The target is a Holliday junction resolvase, an enzyme that cuts four-way DNA junctions. Its sequence, which may cover only one domain, is: MKEPKSYRCKPKRPNPFAEGKDTSKTRHGLKSEKRVADKLGARLTIGSGAKDGQKSDATLNTDHYNFRIECKATKNASFSLKHDILEKIRREALDTGRTPVLTISFTNELGEAKQGGDYAVIPMWLFNEVFCDVT

The starting design is a 78-residue minibinder: QRYVPVYIQFPNGSVLPRAMPEEPSPRQLDAILDRLERAERRAARGLPVGEAPEELTPEQIQRGRDRMARLRALRAAQ

Structure prediction before any mutation:
Amino acid sequence: MKEPKSYRCKPKRPNPFAEGKDTSKTRHGLKSEKRVADKLGARLTIGSGAKDGQKSDATLNTDHYNFRIECKATKNASFSLKHDILEKIRREALDTGRTPVLTISFTNELGEAKQGGDYAVIPMWLFNEVFCDVT
Amino acid sequence: QRYVPVYIQFPNGSVLPRAMPEEPSPRQLDAILDRLERAERRAARGLPVGEAPEELTPEQIQRGRDRMARLRALRAAQ
């Protein structure tokens, strides 16, 4: 017969997540997002955490374009870009009348970009308009 | 400054989403209309100018038309 462990427990060990403390993963992701938003001159607005957590919204309004920017970072040597994620980013931007941008940052463990590690993914029509049609 | 989404449809059926400032400055007004007029010329040439959201109501499309007319009237008054 196996006796249950009788602890009163390890008592008073608070659950760090129950106290709302940040984790190092959340902090690294936010650091990279803030760095990229600053680099682009985008406005980073932290969403209402009261509803569903720490959503943020990076927007950039220039004279001719309005962007909604989704920032992703990885410490890995590769980033998996799934079509469903691009569709979600597009839908969220279009619902606010904005053009979608996804940024991908390849970072070290501290959330700092590797040299040449920041990329932007933009719609093909935008690339065509800005870079291919010089007339 | 507050921005509202509008959706500008061109004769070739393409749609350009735009976050429009509620009260555009004269510089913003000029830039918005310059881009929209360029997009209109590109659409007439059959070039890509934007992408449609998957679902737009007729009301959303008409709002874009009304906004364009209002912006042109506003520029003409300046």

The site has three parts: a strand and loop from N61 to N66, a helix end and loop from R90 to R98, and a largely acidic stretch from W125 to T135. Below, residues numbered 61 or higher are the target's and the rest are the binder's. Nothing is tested at the bench, so all structures and effects on binding are computed.

Is there any binding benefit from Y3F, P5A and R35H together?

Result: None; the set is a predicted liability. In the starting design, Y3 rests against target N61 and P5 against T96. R35, on the binder's first helix, lies along H64 and Y65, hydrogen-bonds to the H64 backbone and forms a salt bridge with E129. Histidine is shorter and mostly neutral, so it may not span these partners. However, the candidate cannot be placed reliably on the target, and no single replacement can be blamed.

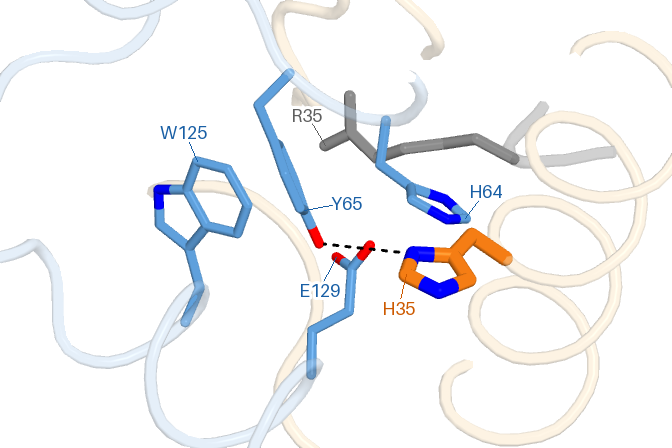
R35H beside target H64, Y65, W125 and E129, with the old side chain gray, the new one orange and target residues blue. Each close-up shows one of several predicted models, with close polar atoms joined by dashes; a bond that most other predictions lack is treated as absent in the text.

How is binding affected by R18N, R27M and R35E?

Result: Very negatively, the model predicts. R18, on the binder's second strand, hydrogen-bonds to target N66 and the backbone of D63 and H64, while R27 pairs with D63 and R35 with E129. The candidate removes these positive charges and puts an acid near E129. Poorer charge matching is a plausible cause, though its bound position is too uncertain to confirm this.

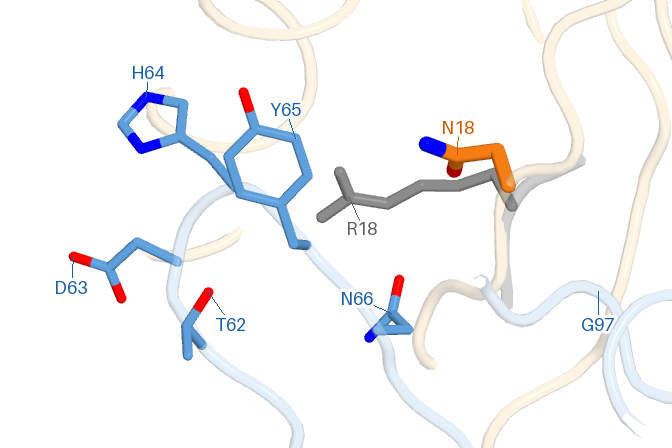
R18N overlaid on the earlier design's pose, near target D63, H64, N66 and G97.

Rank P17N against the running best: which binds the target more strongly?

Result: The candidate is predicted to be far stronger and becomes the running best. Asparagine touches target L94 and G97 just as proline does, so local contacts do not explain the gain. Elsewhere, Y7 now sits against G97, R42 gains a salt bridge with E129 and E51 a hydrogen bond to W125, while P48 leaves N128. Removing proline's backbone constraint may let the second strand settle better.

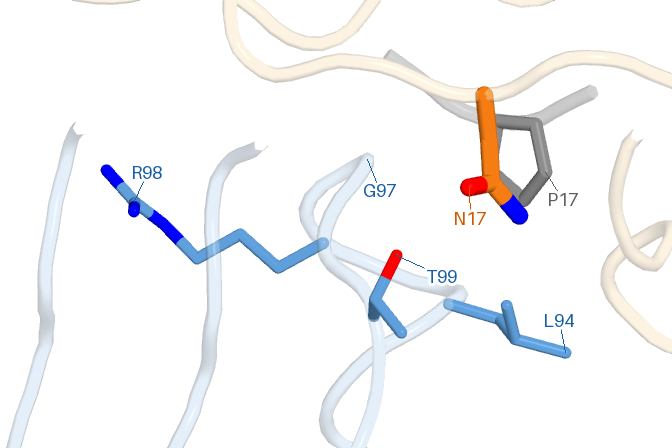
P17N beside target L94, G97, R98 and T99.

How does a candidate with A19M, A31L and V49I stack up against the running best?

Result: Far behind it in predicted binding. A19 fits against target N66 and R98, with backbone hydrogen bonds to N66 and G97. On the first helix, A31 meets D63 and H64, while loop residue V49 only grazes W125 and E129. Every replacement adds bulk, so crowding is a reasonable guess, but no dependable model of the complex emerges to locate it.

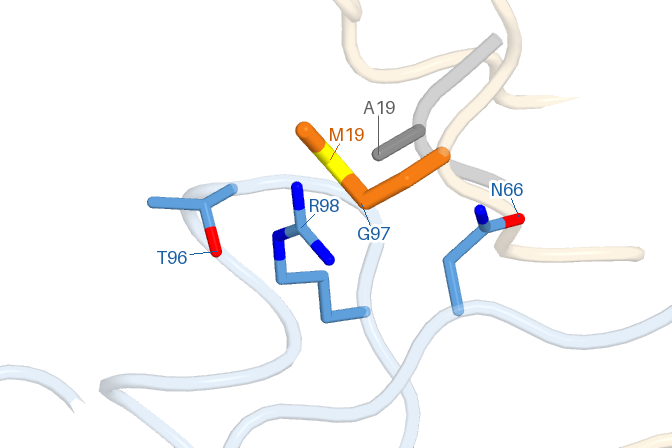
A19M overlaid on the earlier design's pose, near target N66, T96, G97 and R98.

What does R18H do to binding?

Result: It impairs predicted binding. Histidine keeps the hydrogen bond to target N66, the backbone pairing with G97 and the contact with H64, and it adds contact with Y65. It loses arginine's hydrogen bond to the D63 backbone. In this setting, the shorter reach and reduced charge may suit the acidic loop less well.

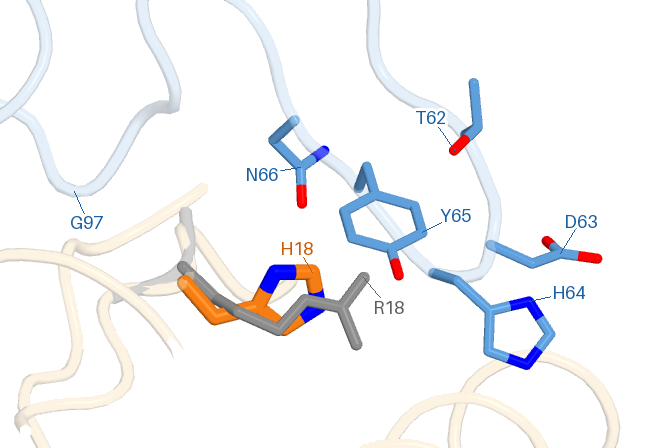
R18H beside target D63, H64, Y65, N66 and G97.

Is there any binding benefit from R35N, L47F and E51Q?

Result: No; a large loss is predicted, and the binder's placement becomes uncertain. Asparagine lacks the length and charge with which R35 reaches target E129. Glutamine resembles loop residue E51 in shape but cannot reproduce its salt bridge with R90. L47 only brushes D133. The lost charges are the natural suspects, although neither is isolated.

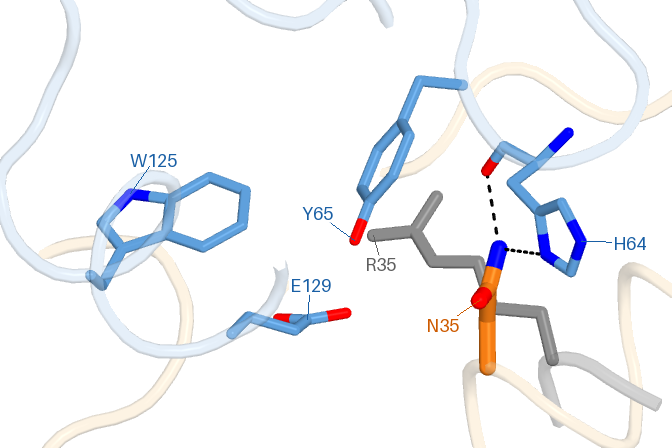
R35N beside target H64, Y65, W125 and E129.

How is binding affected by N17S?

Result: It isn't, really, in the prediction, and N17 stays. Serine keeps the contact with target G97 but loses L94, while the backbone of binder A52 gains a hydrogen bond to R90. The near tie suggests that the earlier gain comes more from removing proline than from asparagine itself.

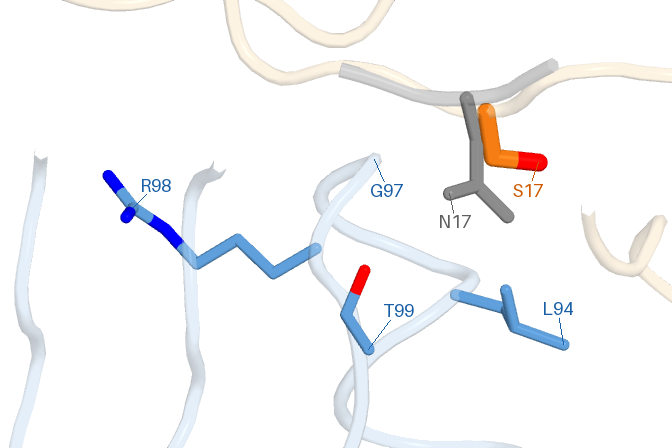
N17S beside target L94, G97, R98 and T99.

Rank Y7F, N17P and R18H together against the running best: which binds more strongly?

Result: The running best is predicted to be stronger. Y7, on the binder's first strand, hydrogen-bonds to the backbone of target L94, D95 and G97. Phenylalanine lacks the hydroxyl and here only skims L94 and D95. H18 retains just the backbone pairing with G97. The restored proline touches L94 and G97 as asparagine does. The thinner hydrogen bonding fits the decline, but the contributions cannot be separated.

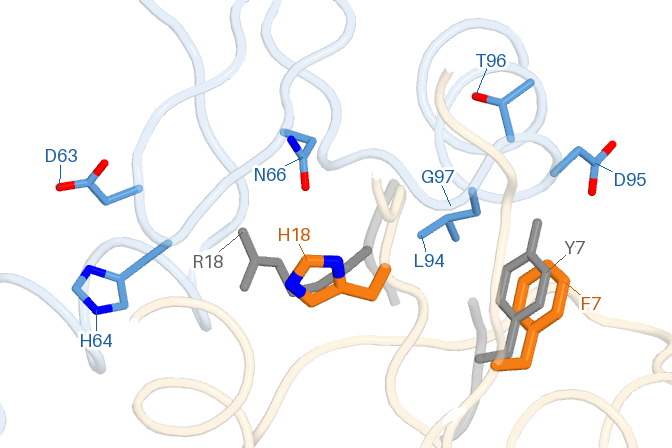
R18H and Y7F near target D63, H64, N66, L94, D95 and G97.

How does a candidate with D34E, R42I and V49A stack up against the running best?

Result: Far behind it, by prediction. On the first helix, the longer E34 gains a hydrogen bond to target H64. I42 touches E129 and V134 but gives up arginine's hydrogen bond to N128 and salt bridges with E129 and D133. A49 makes no lasting contact. R45 also lets go of D133 and T135, and P48 of W125. A hydrophobic side chain probably serves this acidic patch poorly, though R42I is not tested alone.

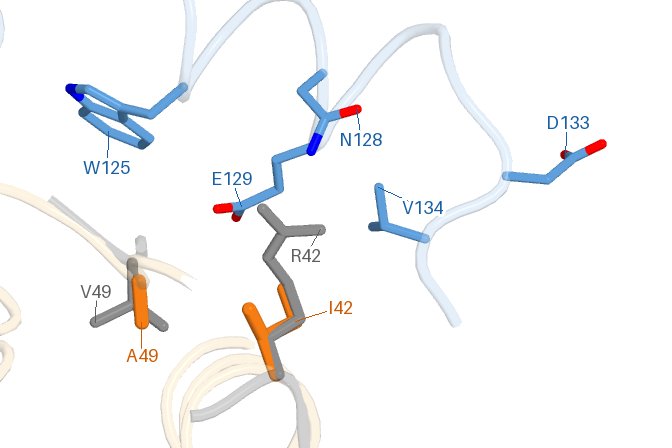
R42I and V49A near target W125, N128, E129, D133 and V134.

What do R18Q, A19S and R42Y do to binding?

Result: They severely impair predicted binding and leave the docking unresolved. Glutamine removes a charge near target D63, and tyrosine cannot replace the salt bridges from R42 to E129 and D133. Serine adds a hydroxyl where A19 fits against N66 and R98. Any of these could contribute.

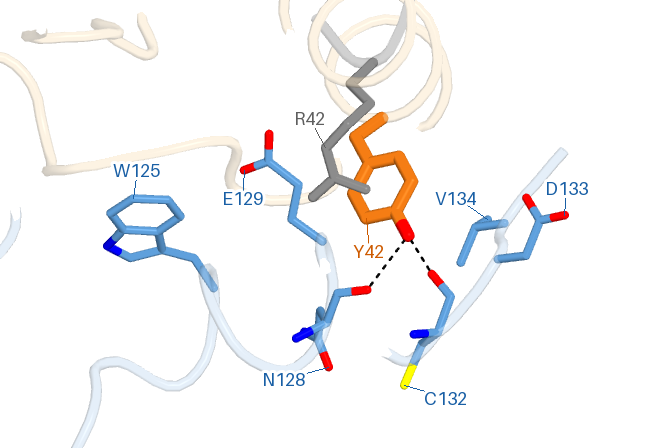
R42Y beside target W125, N128, E129, D133 and V134.

Is there any binding benefit from Y7F, A19S and L47E?

Result: None; they are predicted to be a serious liability. F7 cannot make tyrosine's hydrogen bonds to the target backbone, S19 makes a close-fitting position more polar, and E47 brings negative charge near target D133. With no trustworthy bound structure, these remain possible explanations only.

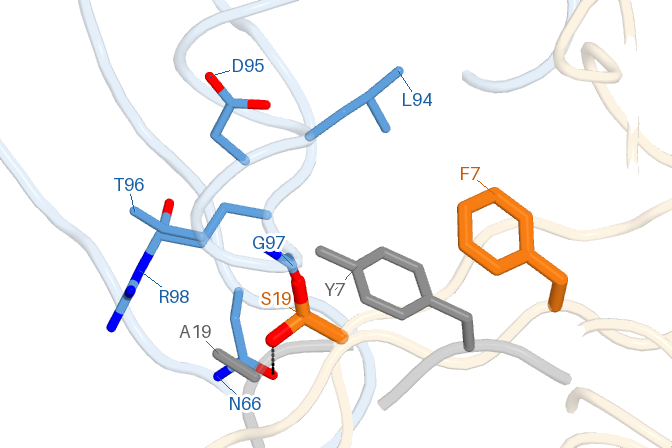
A19S and Y7F near target N66, L94, D95, G97 and R98.

How is binding affected by Y7F alone?

Result: Very negatively, in the model. The ring still lies against target G97, but the hydrogen bonds to the backbone of L94, D95 and G97 disappear, as does the one from E51 to W125. Backbone carbonyls at a helix end are good acceptors, so the hydroxyl appears to be a useful anchor in this version of the binder.

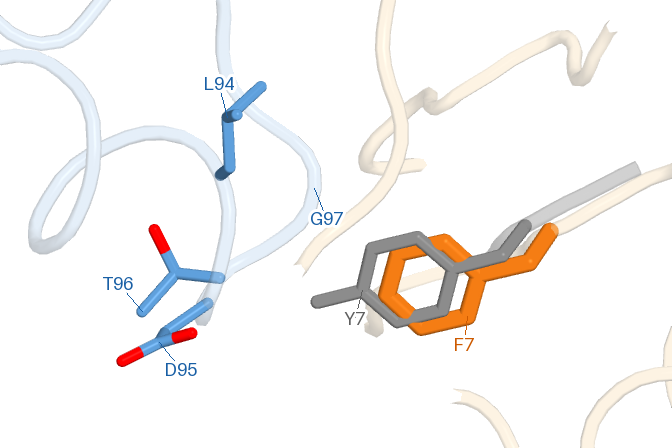
Y7F beside target L94, D95, T96 and G97.

Rank A19L, A31L and A52V together against the running best: which binds more strongly?

Result: The running best, by a wide predicted margin. The candidate finds no convincing position on the target. A19 sits close to target N66 and R98, A31 meets D63 and H64, and loop residue A52 lightly touches R90 and L94. Larger side chains may hold the surfaces apart, although positions 19 and 31 again change together and cannot be judged separately.

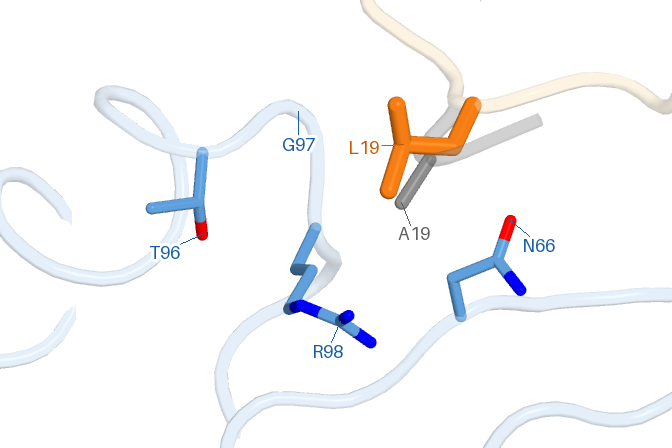
A19L beside target N66, T96, G97 and R98.

How does a candidate with Y7F, R18H and P48Q stack up against the running best?

Result: Ahead of it in predicted binding, so all three replacements are carried forward. F7 loses its hydrogen bonds but lies against target L94 and G97. H18 keeps its bonds to N66 and G97 while releasing D63 and H64. In the binder's loop, Q48 touches W125 as proline does. N17 trades its packing against G97 for hydrogen bonds to the G97 backbone and T99. E51 gains contact with P100 and loses close packing with R90, though their salt bridge remains. R35 loses its salt bridge with E129.

Y7F and R18H each lower predicted binding alone, so context matters. The new bonds from N17 may compensate, and proline could not form them in the earlier candidate containing this pair. Q48 may also help, but its effect is not isolated.

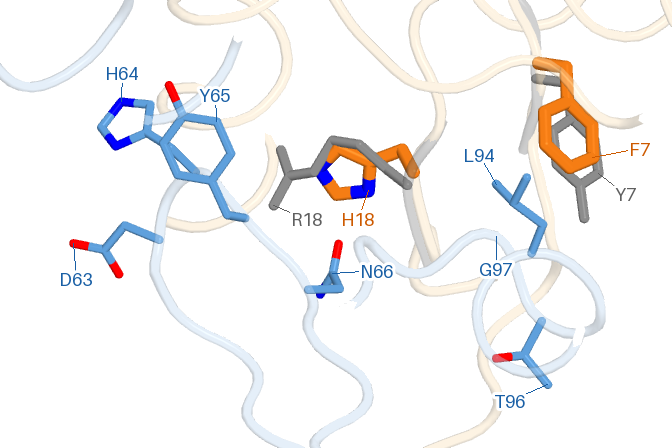
R18H and Y7F near target D63, H64, N66, L94 and G97.

What does E51L do to binding?

Result: It greatly impairs predicted binding, and the model can no longer place the binder with confidence. E51 lies among target L94, P100, P123 and W125, a setting that might seem to suit leucine. Its carboxylate, however, forms a salt bridge with R90 and a hydrogen bond to W125. Leucine can make neither, which probably explains the loss.

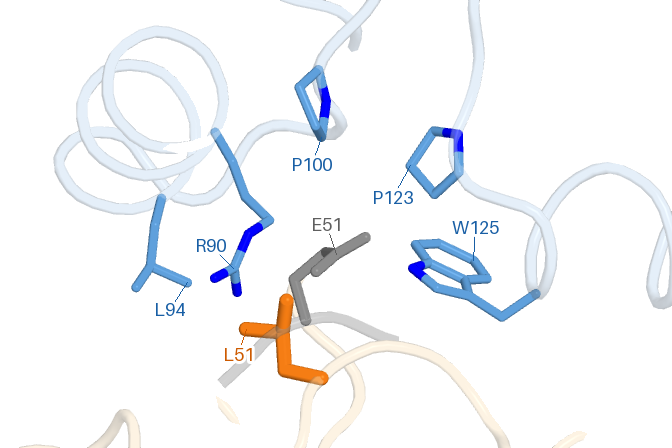
E51L beside target R90, L94, P100, P123 and W125.

Is there any binding benefit from A19R, L47M and E51H?

Result: None; predicted binding falls sharply, with no reliable arrangement of the two proteins. R19 brings bulk and positive charge next to target R98, and H51 lacks the negative charge that pairs with R90. L47 has only glancing contact with N128 and D133. The first and last replacements look the likelier causes, but that is inference.

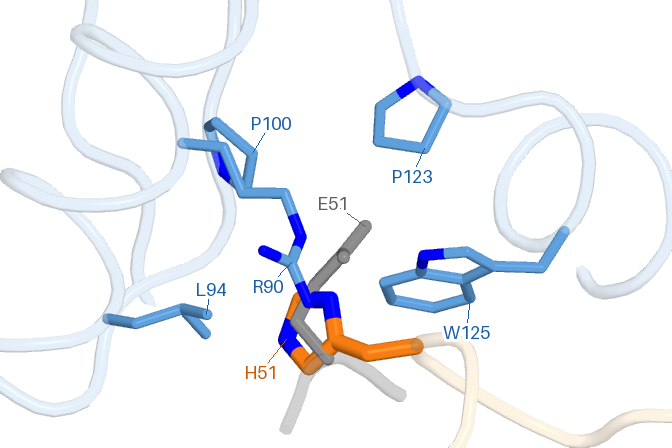
E51H beside target R90, L94, P100, P123 and W125.

How is binding affected by Y3I?

Result: Very negatively, according to the prediction. Y3, on the first strand, rests against target N61, whereas isoleucine only grazes R98. A19 gains contact with G97 and E51 with R90, but hydrogen bonds are lost from N17 to T99, A19 to N66 and R45 to T135. The shorter, branched side chain may fail to brace this edge of the interface.

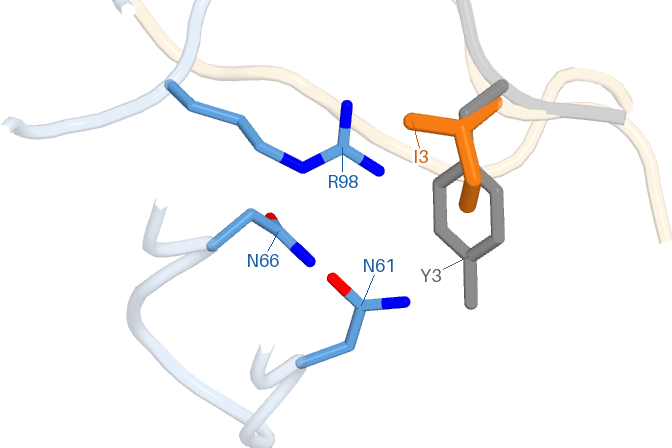
Y3I beside target N61, N66 and R98.

The best design overall carries Y7F, P17N, R18H and P48Q. It is predicted to bind far better than the starting design, with a confidently modelled interface. Its sequence is: QRYVPVFIQFPNGSVLNHAMPEEPSPRQLDAILDRLERAERRAARGLQVGEAPEELTPEQIQRGRDRMARLRALRAAQ

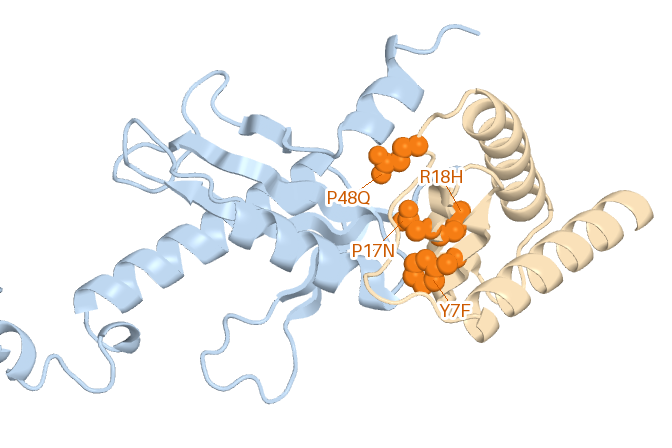
The final complex, with the target pale blue, the binder pale orange and side chains that differ from the start as orange spheres.

For this target, the predictions favor a binder strand whose positions 18 and 19 pair with the backbone of target G97. Position 17 does better with a small polar residue than with proline, and asparagine there can reach T99. Single replacements support keeping tyrosine at 3, against N61, and glutamate at 51, between R90 and W125. Position 7 carries an aromatic ring near L94 and G97. Phenylalanine there and histidine at 18 are favored only together, alongside N17 and Q48; otherwise the predictions prefer tyrosine and arginine.

Evidence from combined replacements is less certain, but it favors alanine at 19 and 31 and arginine at 27, 35 and 42. These arginines, with R38 and R45, line the target's D63 to Y65 loop and its acidic E129 and D133. The predictions argue against adding bulk at the close-fitting alanines, stripping positive charge from that helix, or making position 51 hydrophobic.